Researcher: The starting design is a nanobody against a peptidoglycan-binding domain-containing protein from Streptomyces.

Target: MLDSNDHRYSRATALWQLFLQAQGYYDGSIDCDFGPQTTAATAAFQRDFHLEDDGSAGPATLSVADDFLGDEGNNRDIGVYGQVAWIEIFRRVNGVYYGWINGAWRSASYTSSAGCA

Starting nanobody: QVQLVESGGGSVQAGGSLRLSCAASGTDLRIYLAGWFRQAPGKEREGVAALFVPHDITYYADSVKGRFTVSLDNAKNTVYLQMNSLKPEDTALYYCAASSKPSRYHLRPYPYDYWGQGTQVTVSA

A model of the two together, with the target as the first chain:
């Protein structure tokens, strides 16, 4: 669960912002802040997929987003089908997820926002 | 390669119903979008109904909402379009389409990789 109350300031939020950006719902900075702009982008994604548009990235919302991810087959790289292109912005190494956040590969974290804009 | 074959087109009087079928065959490629498009003479091809397959989410053009229903039979790899309360304005060549890639653009032709040859629907006044 990610929203303005749960893990609001985190690199997990940044990975969600990267996904929303790839889909064209979010054009803000990758600031790791589940603020009003990220909330609005989350709700827009939810509406387009007929989910409850509460602006909270819960299990149902993340399940739809997962359909846009693809394994590159090298046990590391994960791409996203974006608006018009396949984009390689995620990785998974030894069970830990990473995102291409502000010019570097940074691990997901529900508690740290280090490396955010 | 995915091949799509439409059937069920024909002529009907206004107020009538038709059910179109679109049978998919070919590789075991995963399909994320399935949709119906139509094109009347002198007009652009337009999206009619679509399905985001993994979650069975349906989309309809405003002009057909409440009258048409899209559905999928996974066991038969077949997409249906049930068309009720047909109007002369629904007269068109109807195409089945599919995409092996997910997309938010369900009723636009752009994301669809595979297309059938079309089946004619004619609705007389």
């Amino acid at each position: 669960m990610l929203d303005s109350n749960d893990h609001r300031y985190s690199r997990a939020t940044a990975l969600w912002q990267l996904f929303l950006q790839a889909q064209g719902y979010y054009d803000g900075s990758i600031d790791c802040d589940f603020g009003p702009q990220t909330t609005a982008a989350t709700a827009a994604f939810q509406r387009d997929f007929h989910l409850e548009d509460d602006g909270s990235a819960g299990p149902a919302t993340l399940s739809v987003a997962d359909d846009f991810l693809g394994d590159e087959g090298n046990n590391r790289d994960i791409g996203v089908y974006g608006q018009v292109a396949w984009i390689e912005i995620f990785r998974r190494v030894n069970g830990v997820y990473y995102g291409w956040i502000n010019g570097a590969w940074r691990s997901a974290s529900y508690t740290s926002s280090a490396g955010c804009a | 390669q995915v091949q799509l074959v439409e059937s069920g087109g024909g002529s009907v009087q206004a107020g009538g119903s038709l059910r179109l079928s679109c049978a998919a065959s070919g590789t075991d490629l995963r399909i994320y979008l399935a949709g119906w498009f139509r094109q009347a003479p002198g007009k652009e091809r337009e999206g009619v109904a679509a399905l985001f397959v993994p979650h069975d989410i349906t989309y309809y053009a405003d002009s057909v909402k409440g009258r048409f229903t899209v559905s999928l039979d996974n066991a038969k790899n077949t997409v249906y379009l049930q068309m009720n309360s047909l109007k002369p304005e629904d007269t068109a060549l109807y195409y089945c389409a599919a995409s092996s890639k997910p997309s938010r653009y369900h009723l636009r032709p752009y994301p669809y990789d595979y297309w059938g040859q079309g089946t004619q629907v004619t609705v007389s006044a």

How does it sit?

Modeller: All structures and binding effects here are computed, and none is an experimental measurement. Numbering runs sequentially along each chain, without an antibody scheme.

CDR2 covers a largely helical patch of the target, including F49, V64, D67 and F68, and reaches H50 in a loop. CDR3 spans from the target's Q23, Y25 and D48 to its loop running from Y81 to V84. In CDR1, R30 forms a salt bridge with the target's D67.

Researcher: What happens with Y59R in CDR2?

Modeller: It brings a large predicted loss. The tyrosine hydrogen-bonds to the backbone of the target's D48 and rests against its H50. With arginine there is no reliable pose, but a flexible, charged chain is probably a poor substitute for that flat ring.

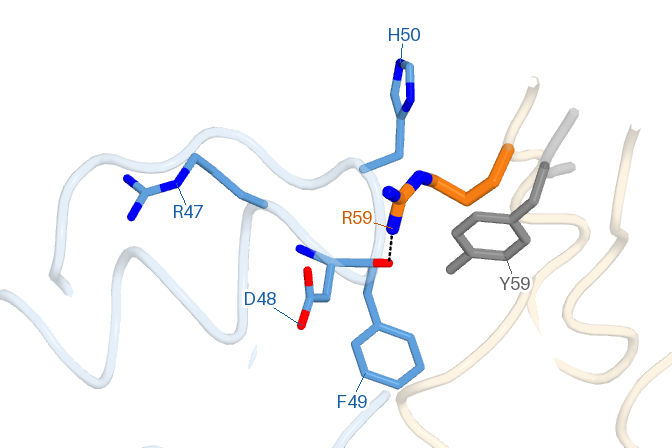
Y59R near target R47, D48, F49 and H50, with the old side chain gray, the new one orange and target residues blue. Throughout, dashed lines are the polar contacts of just the one model drawn; the discussion ignores those that don't recur across predictions.

Researcher: And I57W, in the same loop?

Modeller: Predicted affinity decreases sharply. Isoleucine nestles against the target's F49 and H50, whereas the tryptophan mutant cannot be placed with confidence. The space may be too tight for a double ring.

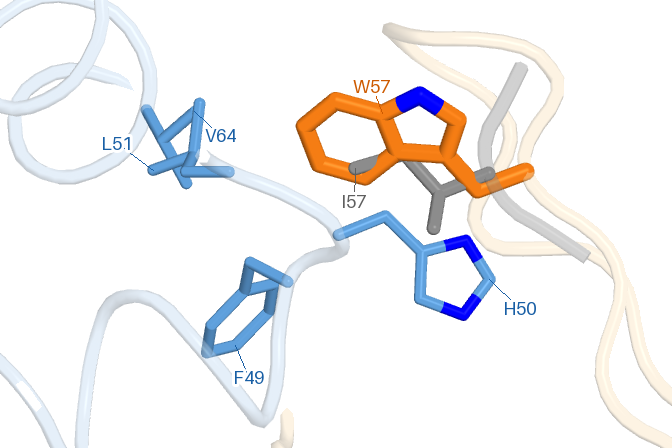
I57W beside target F49, H50, L51 and V64.

Researcher: What about T58I, between those two?

Modeller: Predicted binding is essentially unchanged, so the starting design remains the running best. Both residues hydrogen-bond to the target's H50 through their own backbone, which likely explains why the side chain matters little.

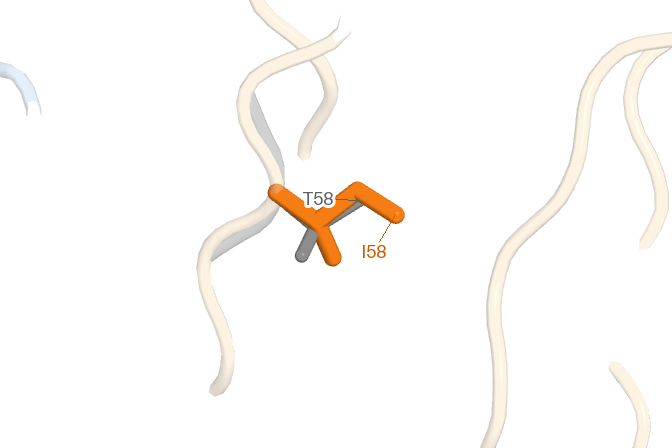
T58I, with no target residue near enough to be drawn.

Researcher: How does H106P in CDR3 fare?

Modeller: It makes no real predicted difference and is not kept. Histidine leans on the target's F49, while proline has no lasting contact. Elsewhere, the binder's F52 picks up contact with the target's D67. The histidine seems dispensable.

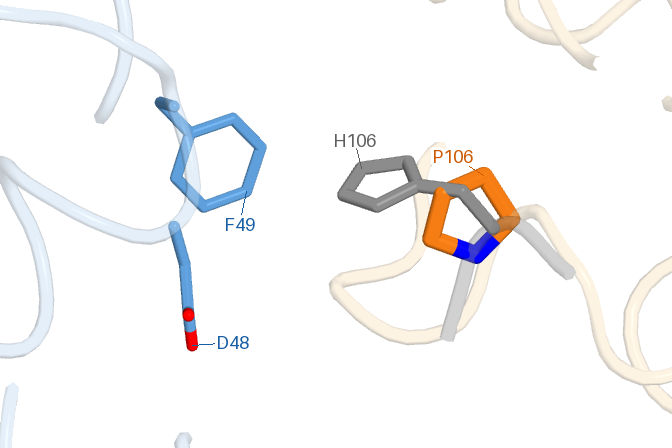
H106P near target D48 and F49.

Researcher: What does R104Y do in CDR3?

Modeller: That mutant is a far poorer predicted binder. Arginine forms a salt bridge with the target's D48, hydrogen-bonds to Y25 and the Q23 backbone, and lies against Y25 and F49. The mutant has no dependable pose. Tyrosine lacks both the charge and the spread of hydrogen-bond donors, so it presumably cannot sustain this network.

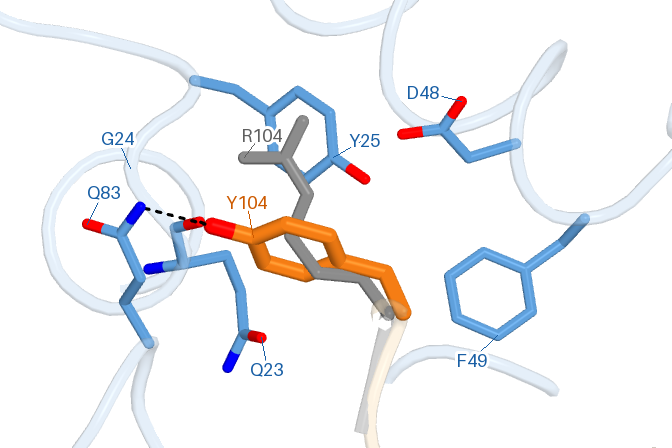
R104Y among target Q23, G24, Y25, D48, F49 and Q83.

Researcher: And H106Q?

Modeller: Predicted affinity increases, making this the running best. Histidine's contact with the target's F49 gives way to glutamine just grazing D48 and F49. The binder's F52 gains contact with the target's D67, but it also does so in the proline mutant, without benefit. The contacts leave this gain unexplained.

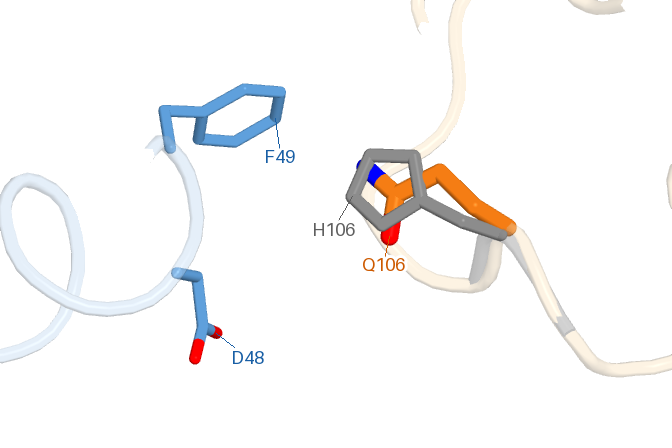
H106Q next to target D48 and F49.

Researcher: On that background, what about T58M and Y59A in CDR2, with P102N and Y105F in CDR3?

Modeller: Together they give a large predicted loss, with no trustworthy pose. Alanine removes the ring that meets the target's D48 and H50, and asparagine replaces a proline seated against its F68 and Y81. Phenylalanine lacks the hydroxyl that probably bonds to the target's Q83, while methionine could in principle retain the backbone bond to H50. No single swap can be blamed.

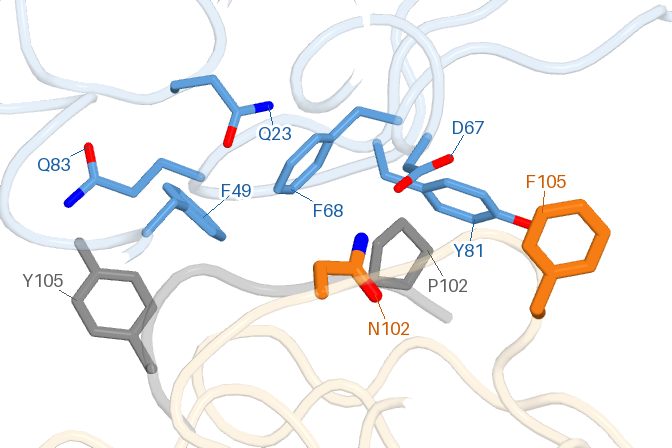
P102N and Y105F with target Q23, F49, D67, F68, Y81 and Q83.

Researcher: How about F52W in CDR2?

Modeller: It is a poorer predicted binder than the running best. Tryptophan keeps phenylalanine's contacts with the target's F49, D67 and F68, and adds a hydrogen bond to D67. Those contacts don't account for the loss, though the bulkier ring may fit less comfortably.

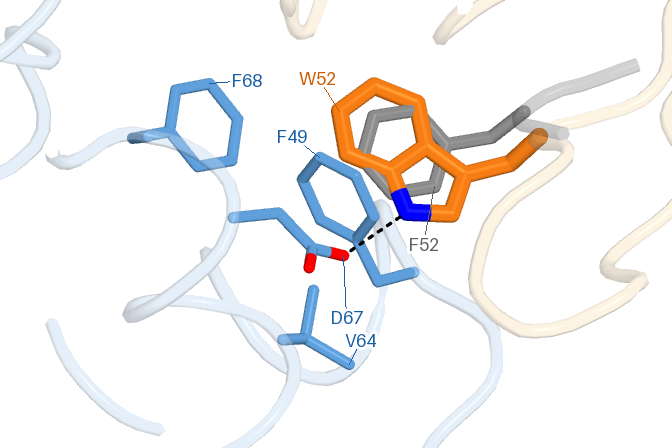
F52W against target F49, V64, D67 and F68.

Researcher: What comes of Y110F in CDR3?

Modeller: A predicted gain, and it joins H106Q in the running best. Tyrosine rests on the target's V84, while phenylalanine only brushes Q83 and V84. Shedding a hydroxyl beside a nonpolar valine might help, but the contacts themselves offer no clear reason.

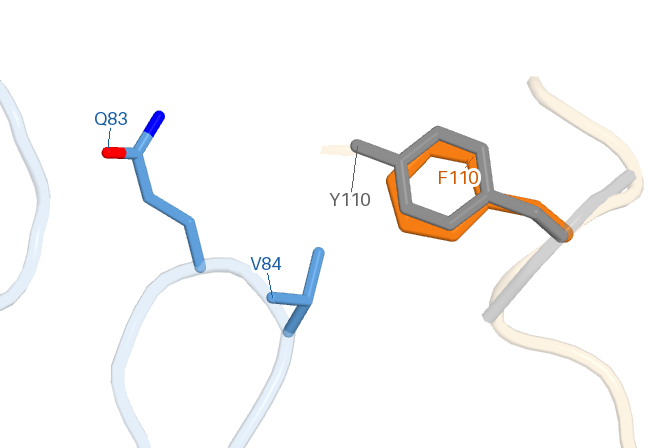
Y110F beside target Q83 and V84.

Researcher: And F52Y in CDR2, combined with S99A, K101R and S103Y in CDR3?

Modeller: This mutant is a better predicted binder, and all four swaps carry forward into the running best. Y52 stays against the target's F49 and D67, gives up F68, and hydrogen-bonds to D67. R101 keeps lysine's contact with the target's Y81 and adds a bond to the G82 backbone. Where serine hardly reaches the target's F49 and F68, Y103 lies along Q83 and bonds to its backbone. Neither residue at binder position 99 holds a contact.

Elsewhere, the binder's R104 gains a bond to the target's G24 backbone and leaves F49. The binder's R30 loses its salt bridge, and its Y105 stops bonding to the target's Q83. A closer hold on the target's G82 and Q83 may outweigh those losses, but this mutant alone cannot apportion credit.

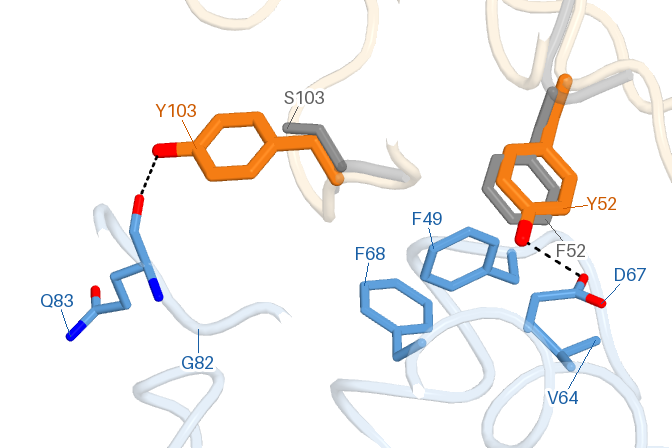
F52Y and S103Y with target F49, V64, D67, F68, G82 and Q83.

Researcher: What about P54M and Y59W in CDR2, plus R101K and Y103F in CDR3?

Modeller: Predicted affinity decreases steeply. M54 loses proline's contact with the target's D67. W59 still bonds to the target's D48 backbone but leans on F49 instead of H50. K101 stays by the target's Y81, trading the G82 bond for contact with L69 and a bond to its backbone. F103 leaves the target's Q83 and merely skims F49, F68 and Y81.

Unchanged binder residues shift too: P102 moves from the target's Y81 toward D67, P111 meets Y81, H55 leaves S63, and R104 loses its bond to Y25. The whole interface appears to settle differently.

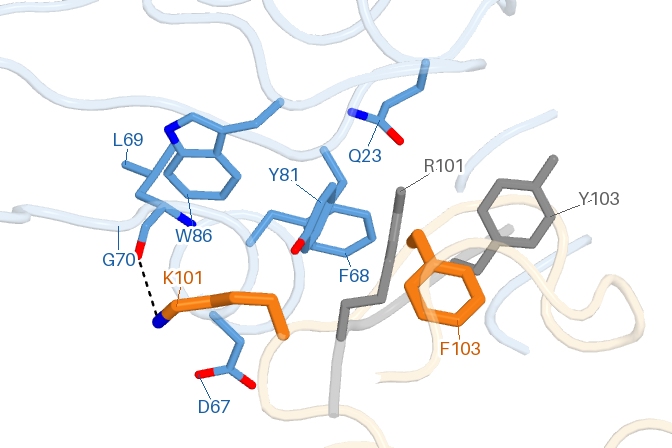
R101K and Y103F with target Q23, D67, F68, L69, G70, Y81 and W86.

Researcher: Suppose Y32D in CDR1 and Y59N in CDR2 come with S100R and R101K in CDR3?

Modeller: The predicted loss is large, and no convincing pose emerges. In the running best, Y32 touches the target's D67, so aspartate there could bring like charges together. Y59N removes the ring by the target's H50, R101K alters the side chain bonded to its G82, and S100R adds bulk where serine scarcely meets its Y81. Any of these could contribute.

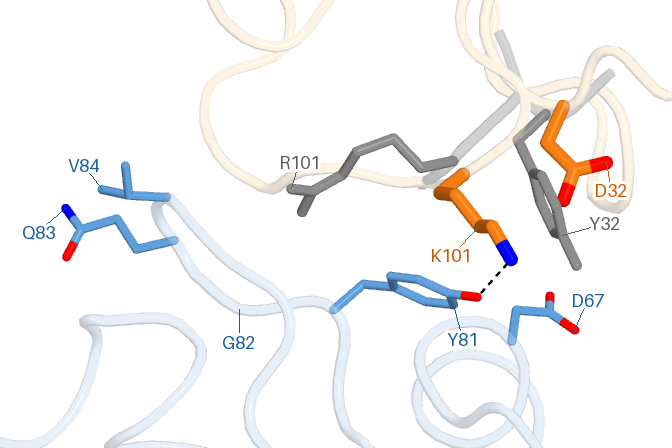
R101K and Y32D with target D67, Y81, G82, Q83 and V84.

Researcher: What does Y103S do alone?

Modeller: Restoring serine gives a predicted loss. The packing and backbone bond at the target's Q83 disappear, leaving faint contact with its F49 and F68. The binder's R101 and R104 also lose their bonds to the target's G82 and G24. The binder's Y105 returns to the target's Q83, and R104 to F49, but that does not compensate. This isolates Y103 as a contributor in this background, perhaps partly by positioning the neighboring arginines.

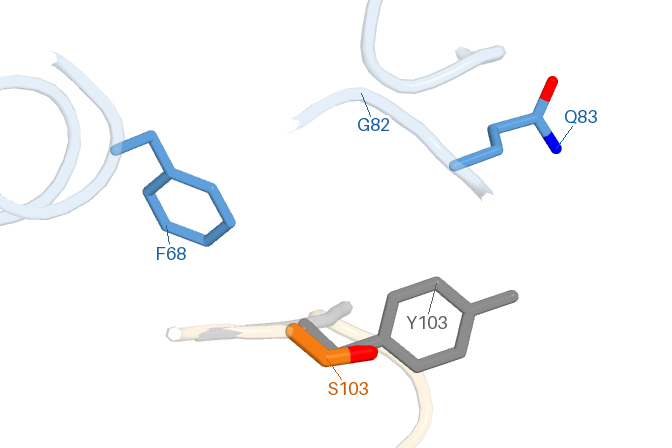
Y103S near target F68, G82 and Q83.

Researcher: And I57F in CDR2, with P102T, Y103M and F110W in CDR3?

Modeller: That makes a much poorer predicted binder, whose placement is uncertain. Larger rings replace the residues beside the target's F49 and H50 and beside its V84. Threonine removes the rigid proline at the target's F68 and Y81, and methionine has no hydroxyl to offer Q83. Crowding and a looser CDR3 are plausible causes, but they cannot be separated.

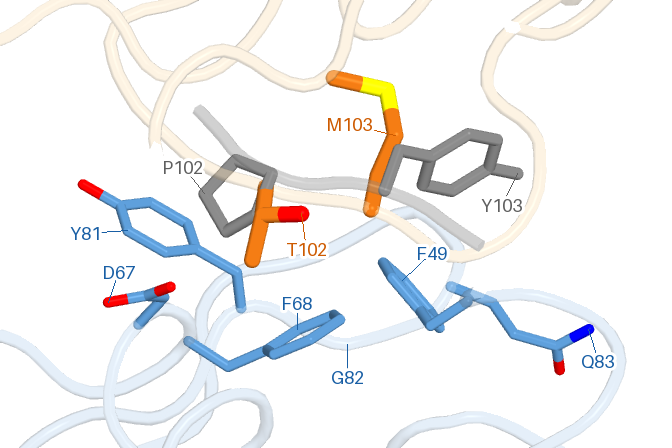
P102T and Y103M with target F49, D67, F68, Y81, G82 and Q83.

Researcher: How do Y52W and I57N in CDR2 fare alongside P102F and Q106N in CDR3?

Modeller: Predicted affinity decreases heavily, and the pose is unresolved. Tryptophan replaces the tyrosine bonded to the target's D67, and asparagine puts a polar group where isoleucine meets its F49 and H50. Phenylalanine may crowd proline's place at the target's F68 and Y81, while Q106N shortens a residue with little contact. Tryptophan at binder position 52 is unfavorable on its own earlier, but its share here is unknown.

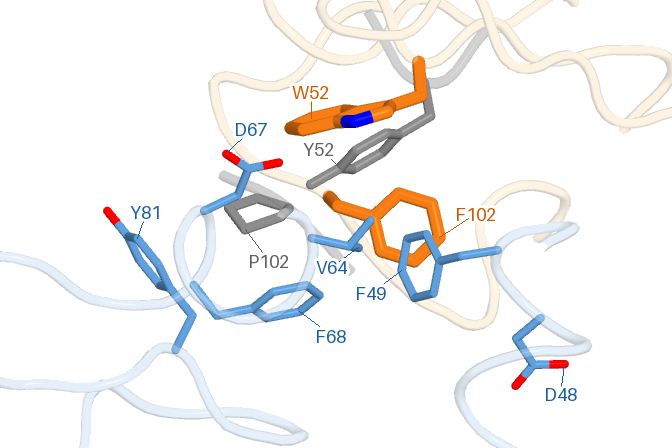
P102F and Y52W, with the mutant laid onto the earlier design's pose, near target D48, F49, V64, D67, F68 and Y81.

Researcher: Which design is best overall?

Modeller: The one carrying F52Y, S99A, K101R, S103Y, H106Q and Y110F. It is a far better predicted binder than the start, with a confidently modelled interface.

Final nanobody: QVQLVESGGGSVQAGGSLRLSCAASGTDLRIYLAGWFRQAPGKEREGVAALYVPHDITYYADSVKGRFTVSLDNAKNTVYLQMNSLKPEDTALYYCAAASRPYRYQLRPFPYDYWGQGTQVTVSA

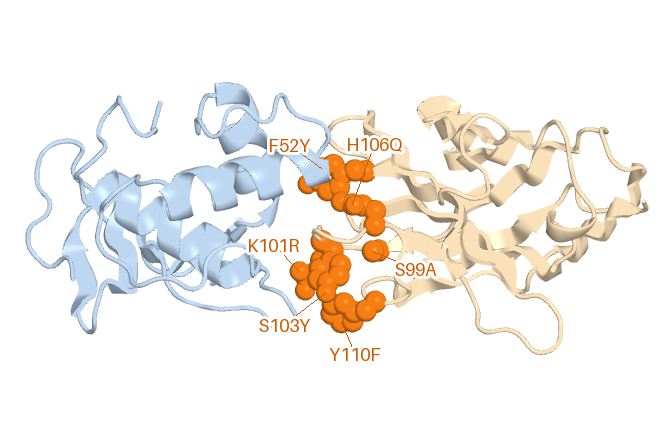
The whole final complex, with the target pale blue, the binder pale orange and side chains that differ from the start as orange spheres.

Researcher: So what does this target want from a binder?

Modeller: In CDR2, the predictions favor a compact hydrophobic I57 at the target's F49 and H50, and Y59 reaching its D48 backbone. Binder position 52 suits a single aromatic ring, tyrosine in the best design, which joins Y32, P54 and H55 around the target's D67. Binder position 58 bonds through its backbone and tolerates isoleucine.

In CDR3, they favor a positively charged R104 at the target's D48 and Y25, and Y103 at its Q83 backbone. R101 and P102 sit against the target's Y81, though neither is tested alone. At the edges, the binder's Q106 and F110 are preferred despite modest contact.

The swaps to avoid, by these predictions, are tryptophan at binder position 52 or 57, arginine at 59, serine at 103 and tyrosine at 104. Every mutant replacing Y59 or P102 also fares much worse, although P102 only ever changes alongside other residues.